# Editing a minibinder against the chaperone YajL

The target is the chaperone protein YajL from Lentisphaerota, possibly a single domain of it.

Target sequence: MKIAVFLAPGFEDIEAVTPVDVLRRAGFTVVTAAVGANGRQVTSAHDLTIVADALAEDLKPADFVMSIFPGGLPGSTNLAASKTVTSFAAAVHVKGGWAAAICAAPIALKAAGILAGHAYTCYPSMEKEIGGNYTGRRVERDRRVITACGPGASLEFALELVRALGKPEVAEQLAKGMLKA

Starting binder sequence: SNNMTKDELLDRIRAFQQLTKNNEPNADTQELLAILAELQARAEAVKTDSIDGVFTPRDERRSRKLIADMKKDGVDEDLIDAFEFLVDALAQ

Folding the sequences together gives this model.
């Protein structure tokens, strides 16, 4: 079963690459998926261009167990506006899969109908527009929804994804091997 | 697991309602929303975490008829697969 990381124009570099790196180190199959870009090429908020593994519209929800939304602006708003991405995440979640978002990207979970009724965190002040049960933690996990506050929490966020997918010992080993303080 | 809690069911229903609304509105998606709303109301009325009895054999027959109709009418395959998965989980 696969993990999707969605990349829209203006994605936050650290928040996107860190989960990809950490989940692949943990032995998971991670697919990066371009959203509303020029084919598979997606330019970040800081002018780095990544060639995604696939187009988001080509992913089949049945093959996936987790949807990951990196933050960034306009990255987060581009994700939230995409019916392709929000429908994908909802279809995965309905089948008991995980949904994860960092920084401003919880707005995409809201647009997907996933965030309601969950404790969550986000980039400070975004909760004023998002509403709901904002906790302000660096990483928040409520059932099958995982959120984090911003780029400085990216490694903590990614390690929590590894734990959620059933590999807590691997997450501990990776934290040590990657020299996490 | 086949042991879905009340909160897990309600979480899935909310996401499913949004997924259905993202699809073209027609008679099939309207029936799907009606089934989800009735299931939601019953799940919310349960006083325990157990959802035993929330989804009856009559609900299953209605839902499987809708699945067949959606397949016949060319409704989005991902929506159909998600609904069939939910029905199979609830019918256990």
């Amino acid at each position: 079963m696969k993990i999707a990381v969605f990349l829209a124009p203006g994605f936050e570099d650290i928040e996107a690459v860190t989960p990809v790196d950490v989940l692949r180190r943990a032995g998971f199959t991670v697919v990066t998926a371009a959203v509303g870009a020029n084919g598979r090429q997606v330019t970040s908020a800081h002018d780095l261009t990544i060639v995604a593994d696939a187009l988001a519209e080509d992913l089949k929800p049945a093959d996936f167990v987790m949807s990951i939304f990196p933050g960034g602006l306009p990255g987060s708003t581009n994700l939230a506006a995409s019916k392709t991405v929000t429908s994908f995440a909802a279809a995965v979640h309905v089948k008991g899969g995980w949904a994860a978002a960092i920084c401003a990207a919880p707005i995409a979970l809201k647009a997907a109908g996933i965030l309601a009724g969950h404790a969550y965190t986000c980039y400070p002040s975004m909760e004023k527009e998002i509403g709901g049960n904002y906790t302000g933690r660096r990483v928040e996990r409520d059932r099958r929804v995982i959120t984090a506050c911003g780029p400085g929490a990216s490694l903590e966020f990614a390690l929590e994804l590894v734990r959620a997918l059933g590999k807590p010992e691997v997450a501990e080993q990776l934290a040590k091997g990657m020299l996490k303080a | 697991s086949n042991n879905m809690t009340k909160d897990e069911l309600l979480d899935r229903i909310r996401a499913f309602q949004q997924l259905t609304k993202n699809n073209e509105p027609n008679a099939d998606t309207q029936e799907l929303l009606a089934i989800l709303a009735e299931l939601q109301a019953r799940a919310e009325a349960v006083k325990t975490d157990s959802i035993d009895g929330v989804f009856t054999p009559r609900d299953e027959r209605r839902s499987r008829k809708l699945i067949a109709d959606m397949k016949k009418d060319g409704v989005d395959e991902d929506l159909i697969d998600a609904f069939e998965f939910l029905v199979d989980a609830l019918a256990q």

All structures and outcomes here are predicted rather than measured, and real binding may differ.

## Round 1

Q: Can I order the starting binder with R to K at position 14 without worrying about losing binding?

A: No, predicted binding drops sharply. Binder R14, in helix 1, only grazes target loop residues G113 and A116. Lysine keeps the positive charge, yet the variant cannot be placed reliably on the target. Arginine's longer reach may matter, but such faint contacts do not explain so large a loss. The starting design remains the parent, the best so far, on which the next edit is made.

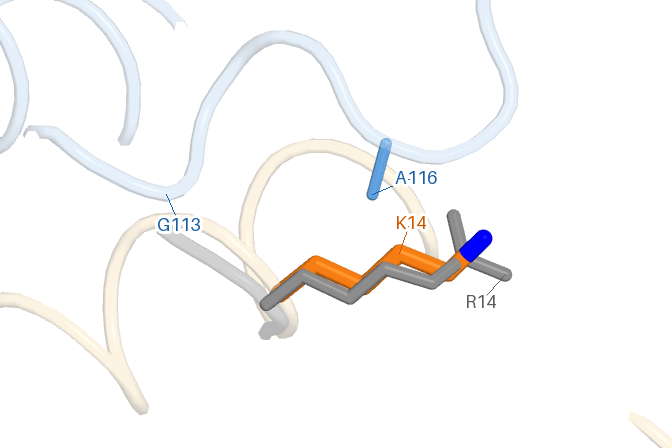
R to K at binder position 14, with the old side chain gray, the new one orange, and target G113 and A116 blue. Dashes in these pictures mark polar contacts in a single prediction; a bond that most other predictions lack is treated as absent in the text.

## Round 2

Q: How would binding to the target shift if the binder took on F to E at position 85?

A: It is predicted to weaken greatly. Binder F85, in helix 4, rests against target K95. Glutamate could in principle pair with that lysine, but no dependable binding arrangement emerges. Perhaps the ring's contact with the hydrocarbon part of lysine is more useful here than an opposite charge. The parent stays.

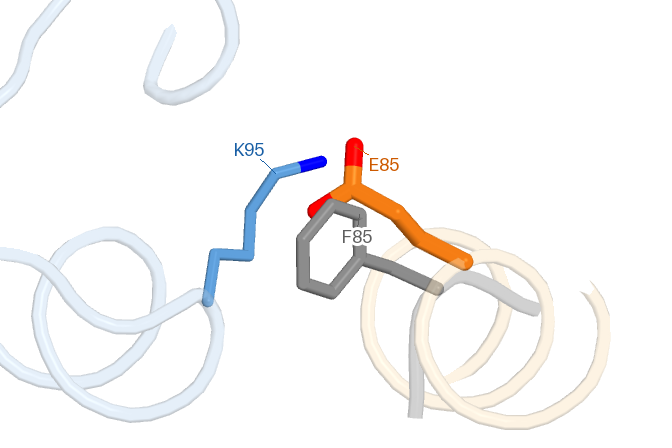
F to E at binder position 85, with target K95.

## Round 3

Q: Does combining R to S at position 12, N to E at position 22 and D to Q at position 78 impair binding?

A: Yes, modelled binding is severely impaired. In the parent, binder R12 lies against target V94, binder N22 hydrogen-bonds to target S87, and binder D78 touches target P61. Serine removes a possible repulsion from target R144, but the variant finds no convincing fit. No single edit can be blamed, and all three are dropped.

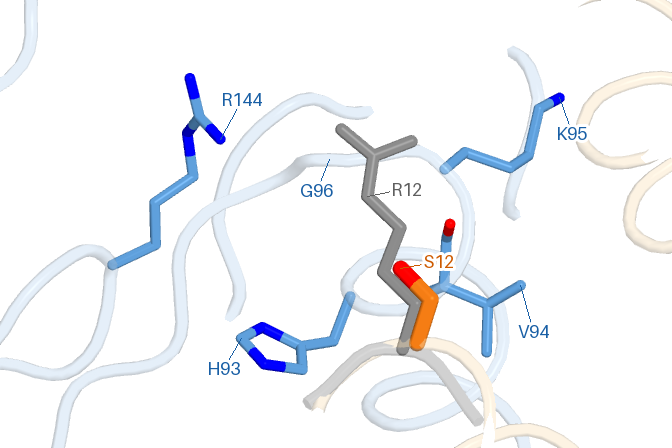
R to S at binder position 12, overlaid on the parent's pose, with target H93 to G96 and R144.

## Round 4

Q: Can I order E to H at position 8, A to V at position 15 and L to K at position 19 together without losing binding?

A: No, binding is expected to fall steeply. Binder E8 forms a salt bridge with target R144, while binder A15 meets target A90 and binder L19 covers target S87 and A91. The variant's placement is uncertain. Losing the charge pair, crowding position 15 or bringing a charge onto a largely nonpolar patch could each contribute. The parent is unchanged.

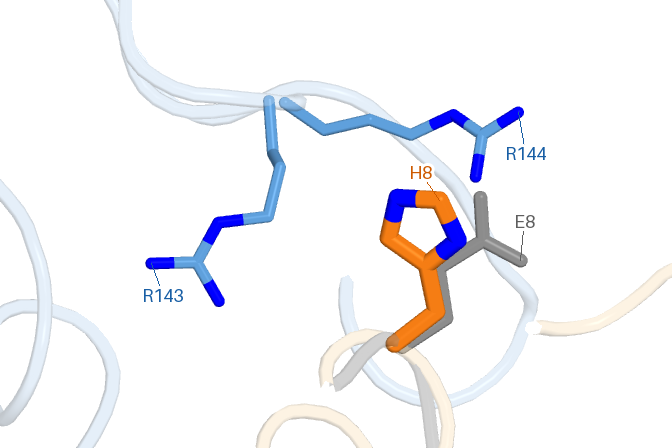
E to H at binder position 8, overlaid on the parent's pose, with target R143 and R144.

## Round 5

Q: How would binding shift with D to E at position 11, L to I at position 19 and D to R at position 78?

A: It is predicted to become much weaker, with no trustworthy complex. Binder D11 touches and hydrogen-bonds to target H118 and forms a salt bridge with target R143, a geometry that a longer acid might upset. Isoleucine changes the shape offered to target S87 and A91, and arginine adds bulk and reverses the charge beside target P61. These effects cannot be separated, and none of the edits is kept.

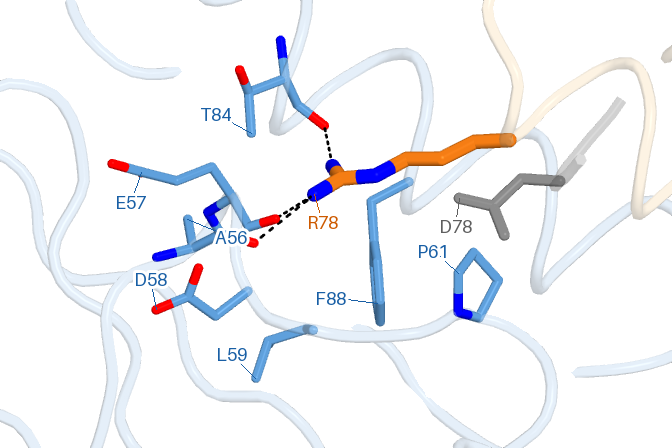
D to R at binder position 78, with target residues including E57, D58 and P61.

## Round 6

Q: Does Q to E at position 30 impair binding of this binder to the target?

A: No, it greatly improves predicted binding. Neither glutamine nor glutamate at this helix 2 position keeps any contact with the target. The gains appear in helix 1: binder D7 now meets target R143, and binder R14 settles against target A116 and hydrogen-bonds to its backbone. The new charge may indirectly alter how helix 1 sits, though the contacts do not show how. This design becomes the parent.

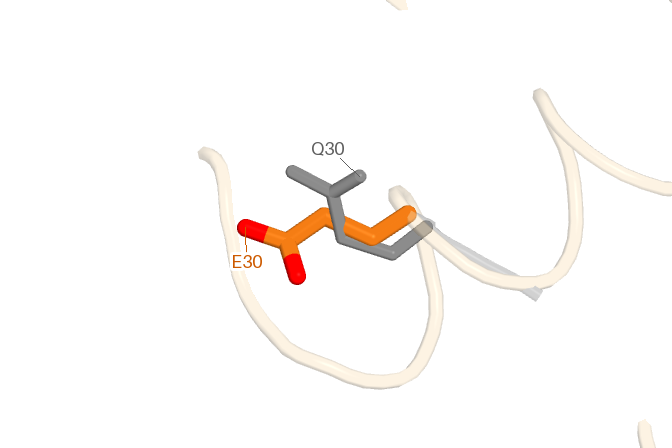
Q to E at binder position 30, with no target residue near enough to be drawn.

## Round 7

Q: Can I order the new parent with F to S at position 85 and count on keeping its binding?

A: No, computed binding drops a long way. Binder S85 still touches target K95, as F85 does. Serine offers much less nonpolar surface, which may be costly in this parent, but the contacts alone do not account for the size of the drop. The parent keeps F85.

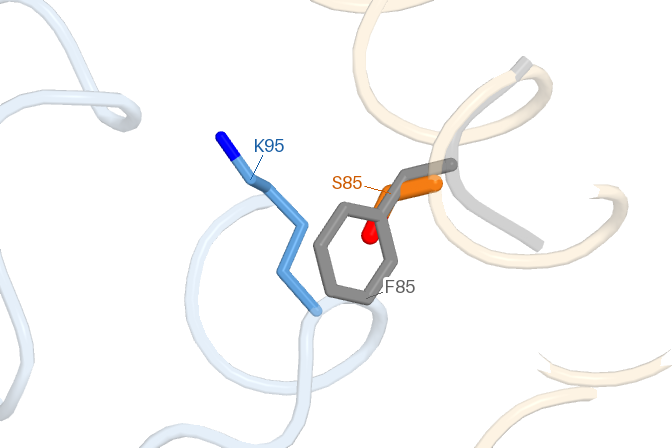
F to S at binder position 85, with target K95.

## Round 8

Q: How would binding shift if the binder took on R to W at position 12, A to H at position 15 and Q to N at position 18?

A: It is expected to weaken drastically. In this parent, binder R12 leans on target V94 and hydrogen-bonds to its backbone. Binder A15 nestles against target A90 and H93, with a backbone-to-backbone hydrogen bond to target G113, and binder Q18 lies along target A112 and G113. The variant has no well-defined fit. The two rings may crowd the interface, and asparagine may be too short, but their shares are unknown. The edits are discarded.

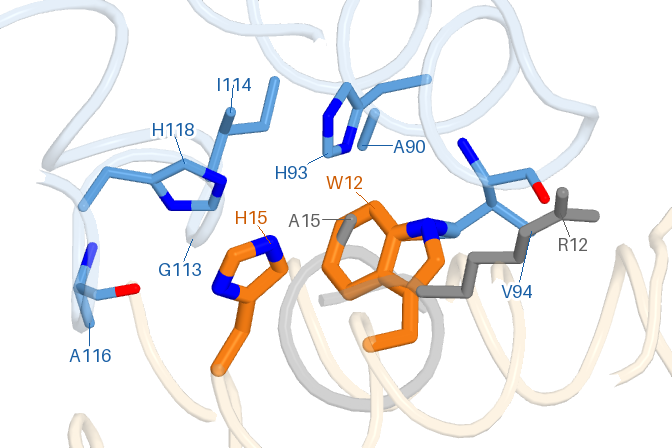
R to W at binder position 12 and A to H at position 15, with target residues including A90, H93, V94 and G113.

## Round 9

Q: Does A to R at position 15 impair binding to the target?

A: Yes, predicted binding suffers heavily, and the binder no longer has a clear placement. Binder A15 fits its methyl group against target A90 and H93 while its backbone bonds to that of target G113. So close an approach probably leaves no room for a long, charged side chain. The parent keeps A15.

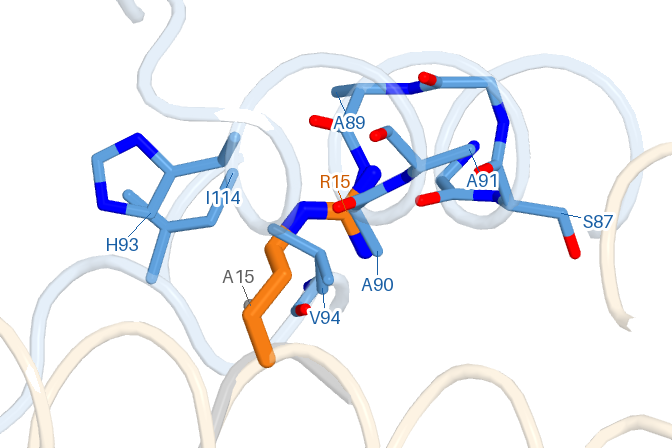
A to R at binder position 15, overlaid on the parent's pose, with target residues including A90, H93 and V94.

## Round 10

Q: Can I safely order D to Y at position 7, D to E at position 11 and Q to F at position 18 in one design?

A: No, a large loss of binding is predicted, and no reliable complex forms. Binder D7 and D11 both engage target R143, and D11 also bonds to target H118. Removing one acid and lengthening the other may disrupt this cluster, while phenylalanine may be too bulky beside target A112 and G113. Binder E11 also appears in round 5, but both times with other edits, so its own effect is unknown. The parent stands.

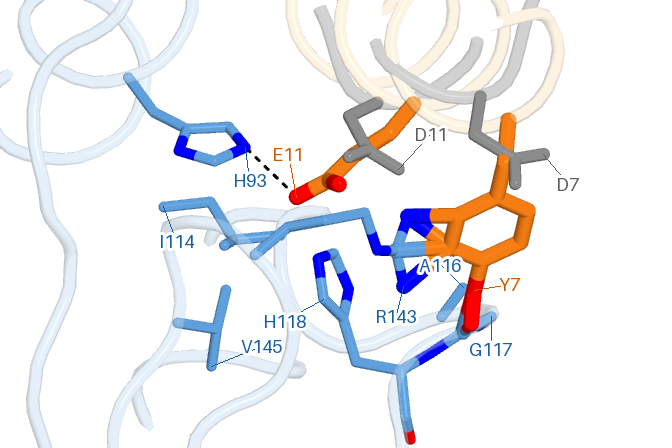
D to E at binder position 11 and D to Y at position 7, with target residues including H118 and R143.

## Round 11

Q: How would binding shift if the binder took on R to E at position 12?

A: Modelled binding weakens greatly. An acid might seem suited to nearby target R144, yet the variant cannot be positioned with any certainty. Arginine can donate a hydrogen bond to the backbone of target V94, whereas a charged glutamate cannot and may be repelled by the carbonyl oxygen. The edit is not carried forward.

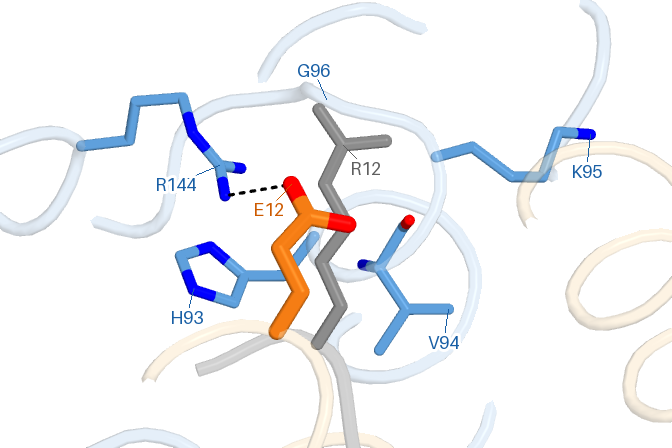
R to E at binder position 12, with target H93 to G96 and R144.

## Round 12

Q: Does L to Y at position 19 impair binding?

A: Yes, binding is expected to be badly impaired, with no convincing arrangement of the two proteins. Binder L19 sits against target S87 and A91, small residues one helical turn apart. They probably let the helices approach closely, which would suit leucine better than a large, rigid ring. The parent keeps L19.

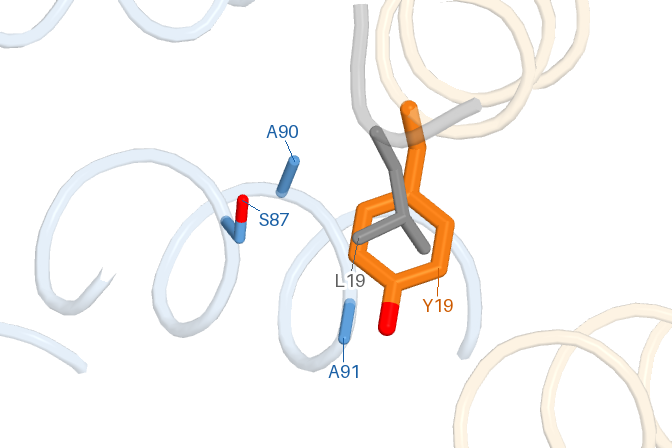
L to Y at binder position 19, with target S87, A90 and A91.

## Round 13

Q: Can I order F to L at position 16, K to R at position 71 and F to S at position 85 without worrying about losing binding?

A: Yes, predicted binding improves greatly. Binder L16 keeps the contact that F16 makes with target V94. Binder position 71, in helix 3, has no lasting target contact before or after. Binder S85 only brushes target V94 and K95, and binder R14 loses its hydrogen bond to the backbone of target A116.

These contacts do not explain the gain, and no single edit can take the credit. Since S85 alone is predicted to be harmful in round 7, the other edits apparently offset or change its effect. One possibility is that removing both rings lets helices 1 and 4 settle around target V94. All three edits pass into the new parent.

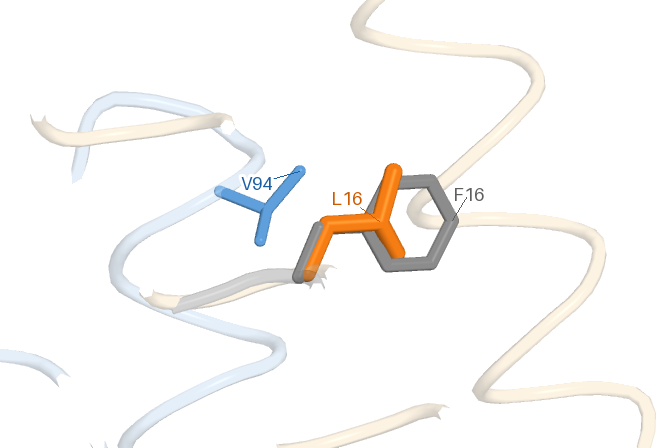
F to L at binder position 16, with target V94.

## Round 14

Q: How would binding shift if the binder took on A to I at position 15?

A: It is predicted to weaken sharply, leaving no dependable fit. The parent's A15 still sits against target A90 and H93 and shares a backbone hydrogen bond with target G113. Nonpolar isoleucine fares poorly here, as charged arginine does, which suggests that size is the main constraint. The parent stays.

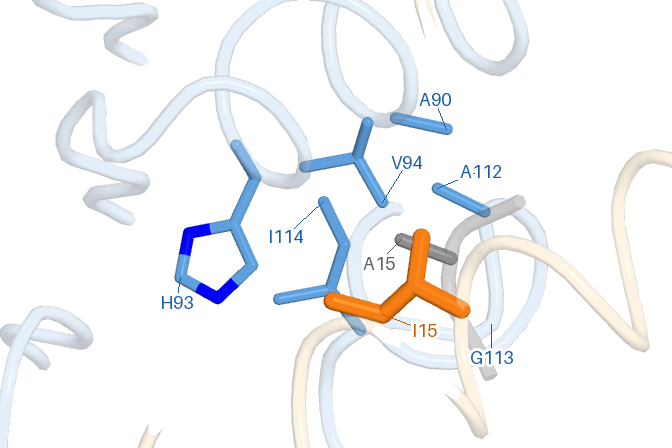
A to I at binder position 15, with target residues including A90, H93 and G113.

## Round 15

Q: Does R to Q at position 12 impair binding of this binder to the target?

A: Yes, predicted binding is impaired, though the loss is smaller than with glutamate in the earlier parent. Binder Q12 still touches target V94 and no longer puts a positive charge near target R144, but the hydrogen bond to the V94 backbone is gone. That bond appears to outweigh the repulsion. The parent keeps R12.

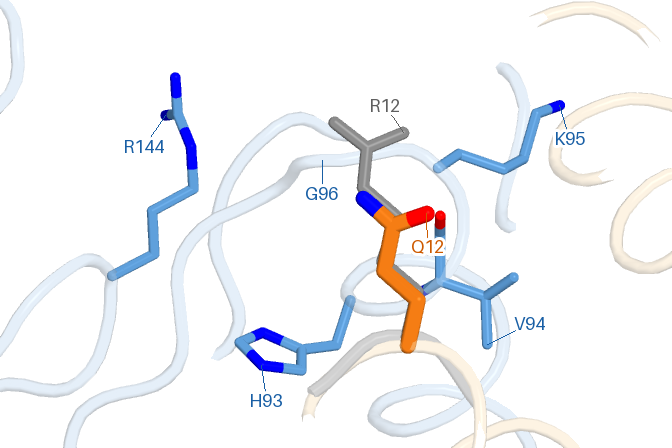
R to Q at binder position 12, with target H93 to G96 and R144.

## The final design

The best design overall comes from round 13. It carries F to L at position 16, Q to E at position 30, K to R at position 71 and F to S at position 85. Its interface is modelled with confidence, and its predicted binding is far better than the starting design's.

Final sequence: SNNMTKDELLDRIRALQQLTKNNEPNADTEELLAILAELQARAEAVKTDSIDGVFTPRDERRSRKLIADMRKDGVDEDLIDAFESLVDALAQ

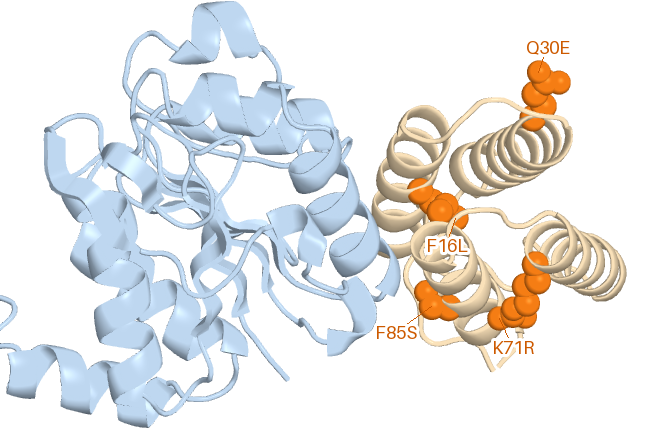
The whole final complex, with the target pale blue, the binder pale orange and side chains that differ from the start as orange spheres.

## What this target wants from a binder

The predictions favor an interface carried by binder helix 1. At one end, acidic D7 and D11 form salt bridges with target R143, and D11 also bonds to target H118. Further along, single edits support arginine at binder position 12 to reach the backbone of target V94, a tiny alanine at 15 against target A90 and H93, and leucine at 19 over target S87 and A91.

Other contacts belong to the favored design but are not tested singly. Nonpolar binder L16 and A82 meet target V94, binder Q18 lies along target A112 and G113, polar binder N22 hydrogen-bonds to target T86 and S87, and binder D78 touches target P61.

In the binder, the predictions also favor keeping R14, placing E30 away from the interface, and taking L16, R71 and S85 as a set. They argue against larger side chains at 15, tyrosine at 19, glutamate or glutamine at 12, lysine at 14, and serine or glutamate at 85 as a lone edit.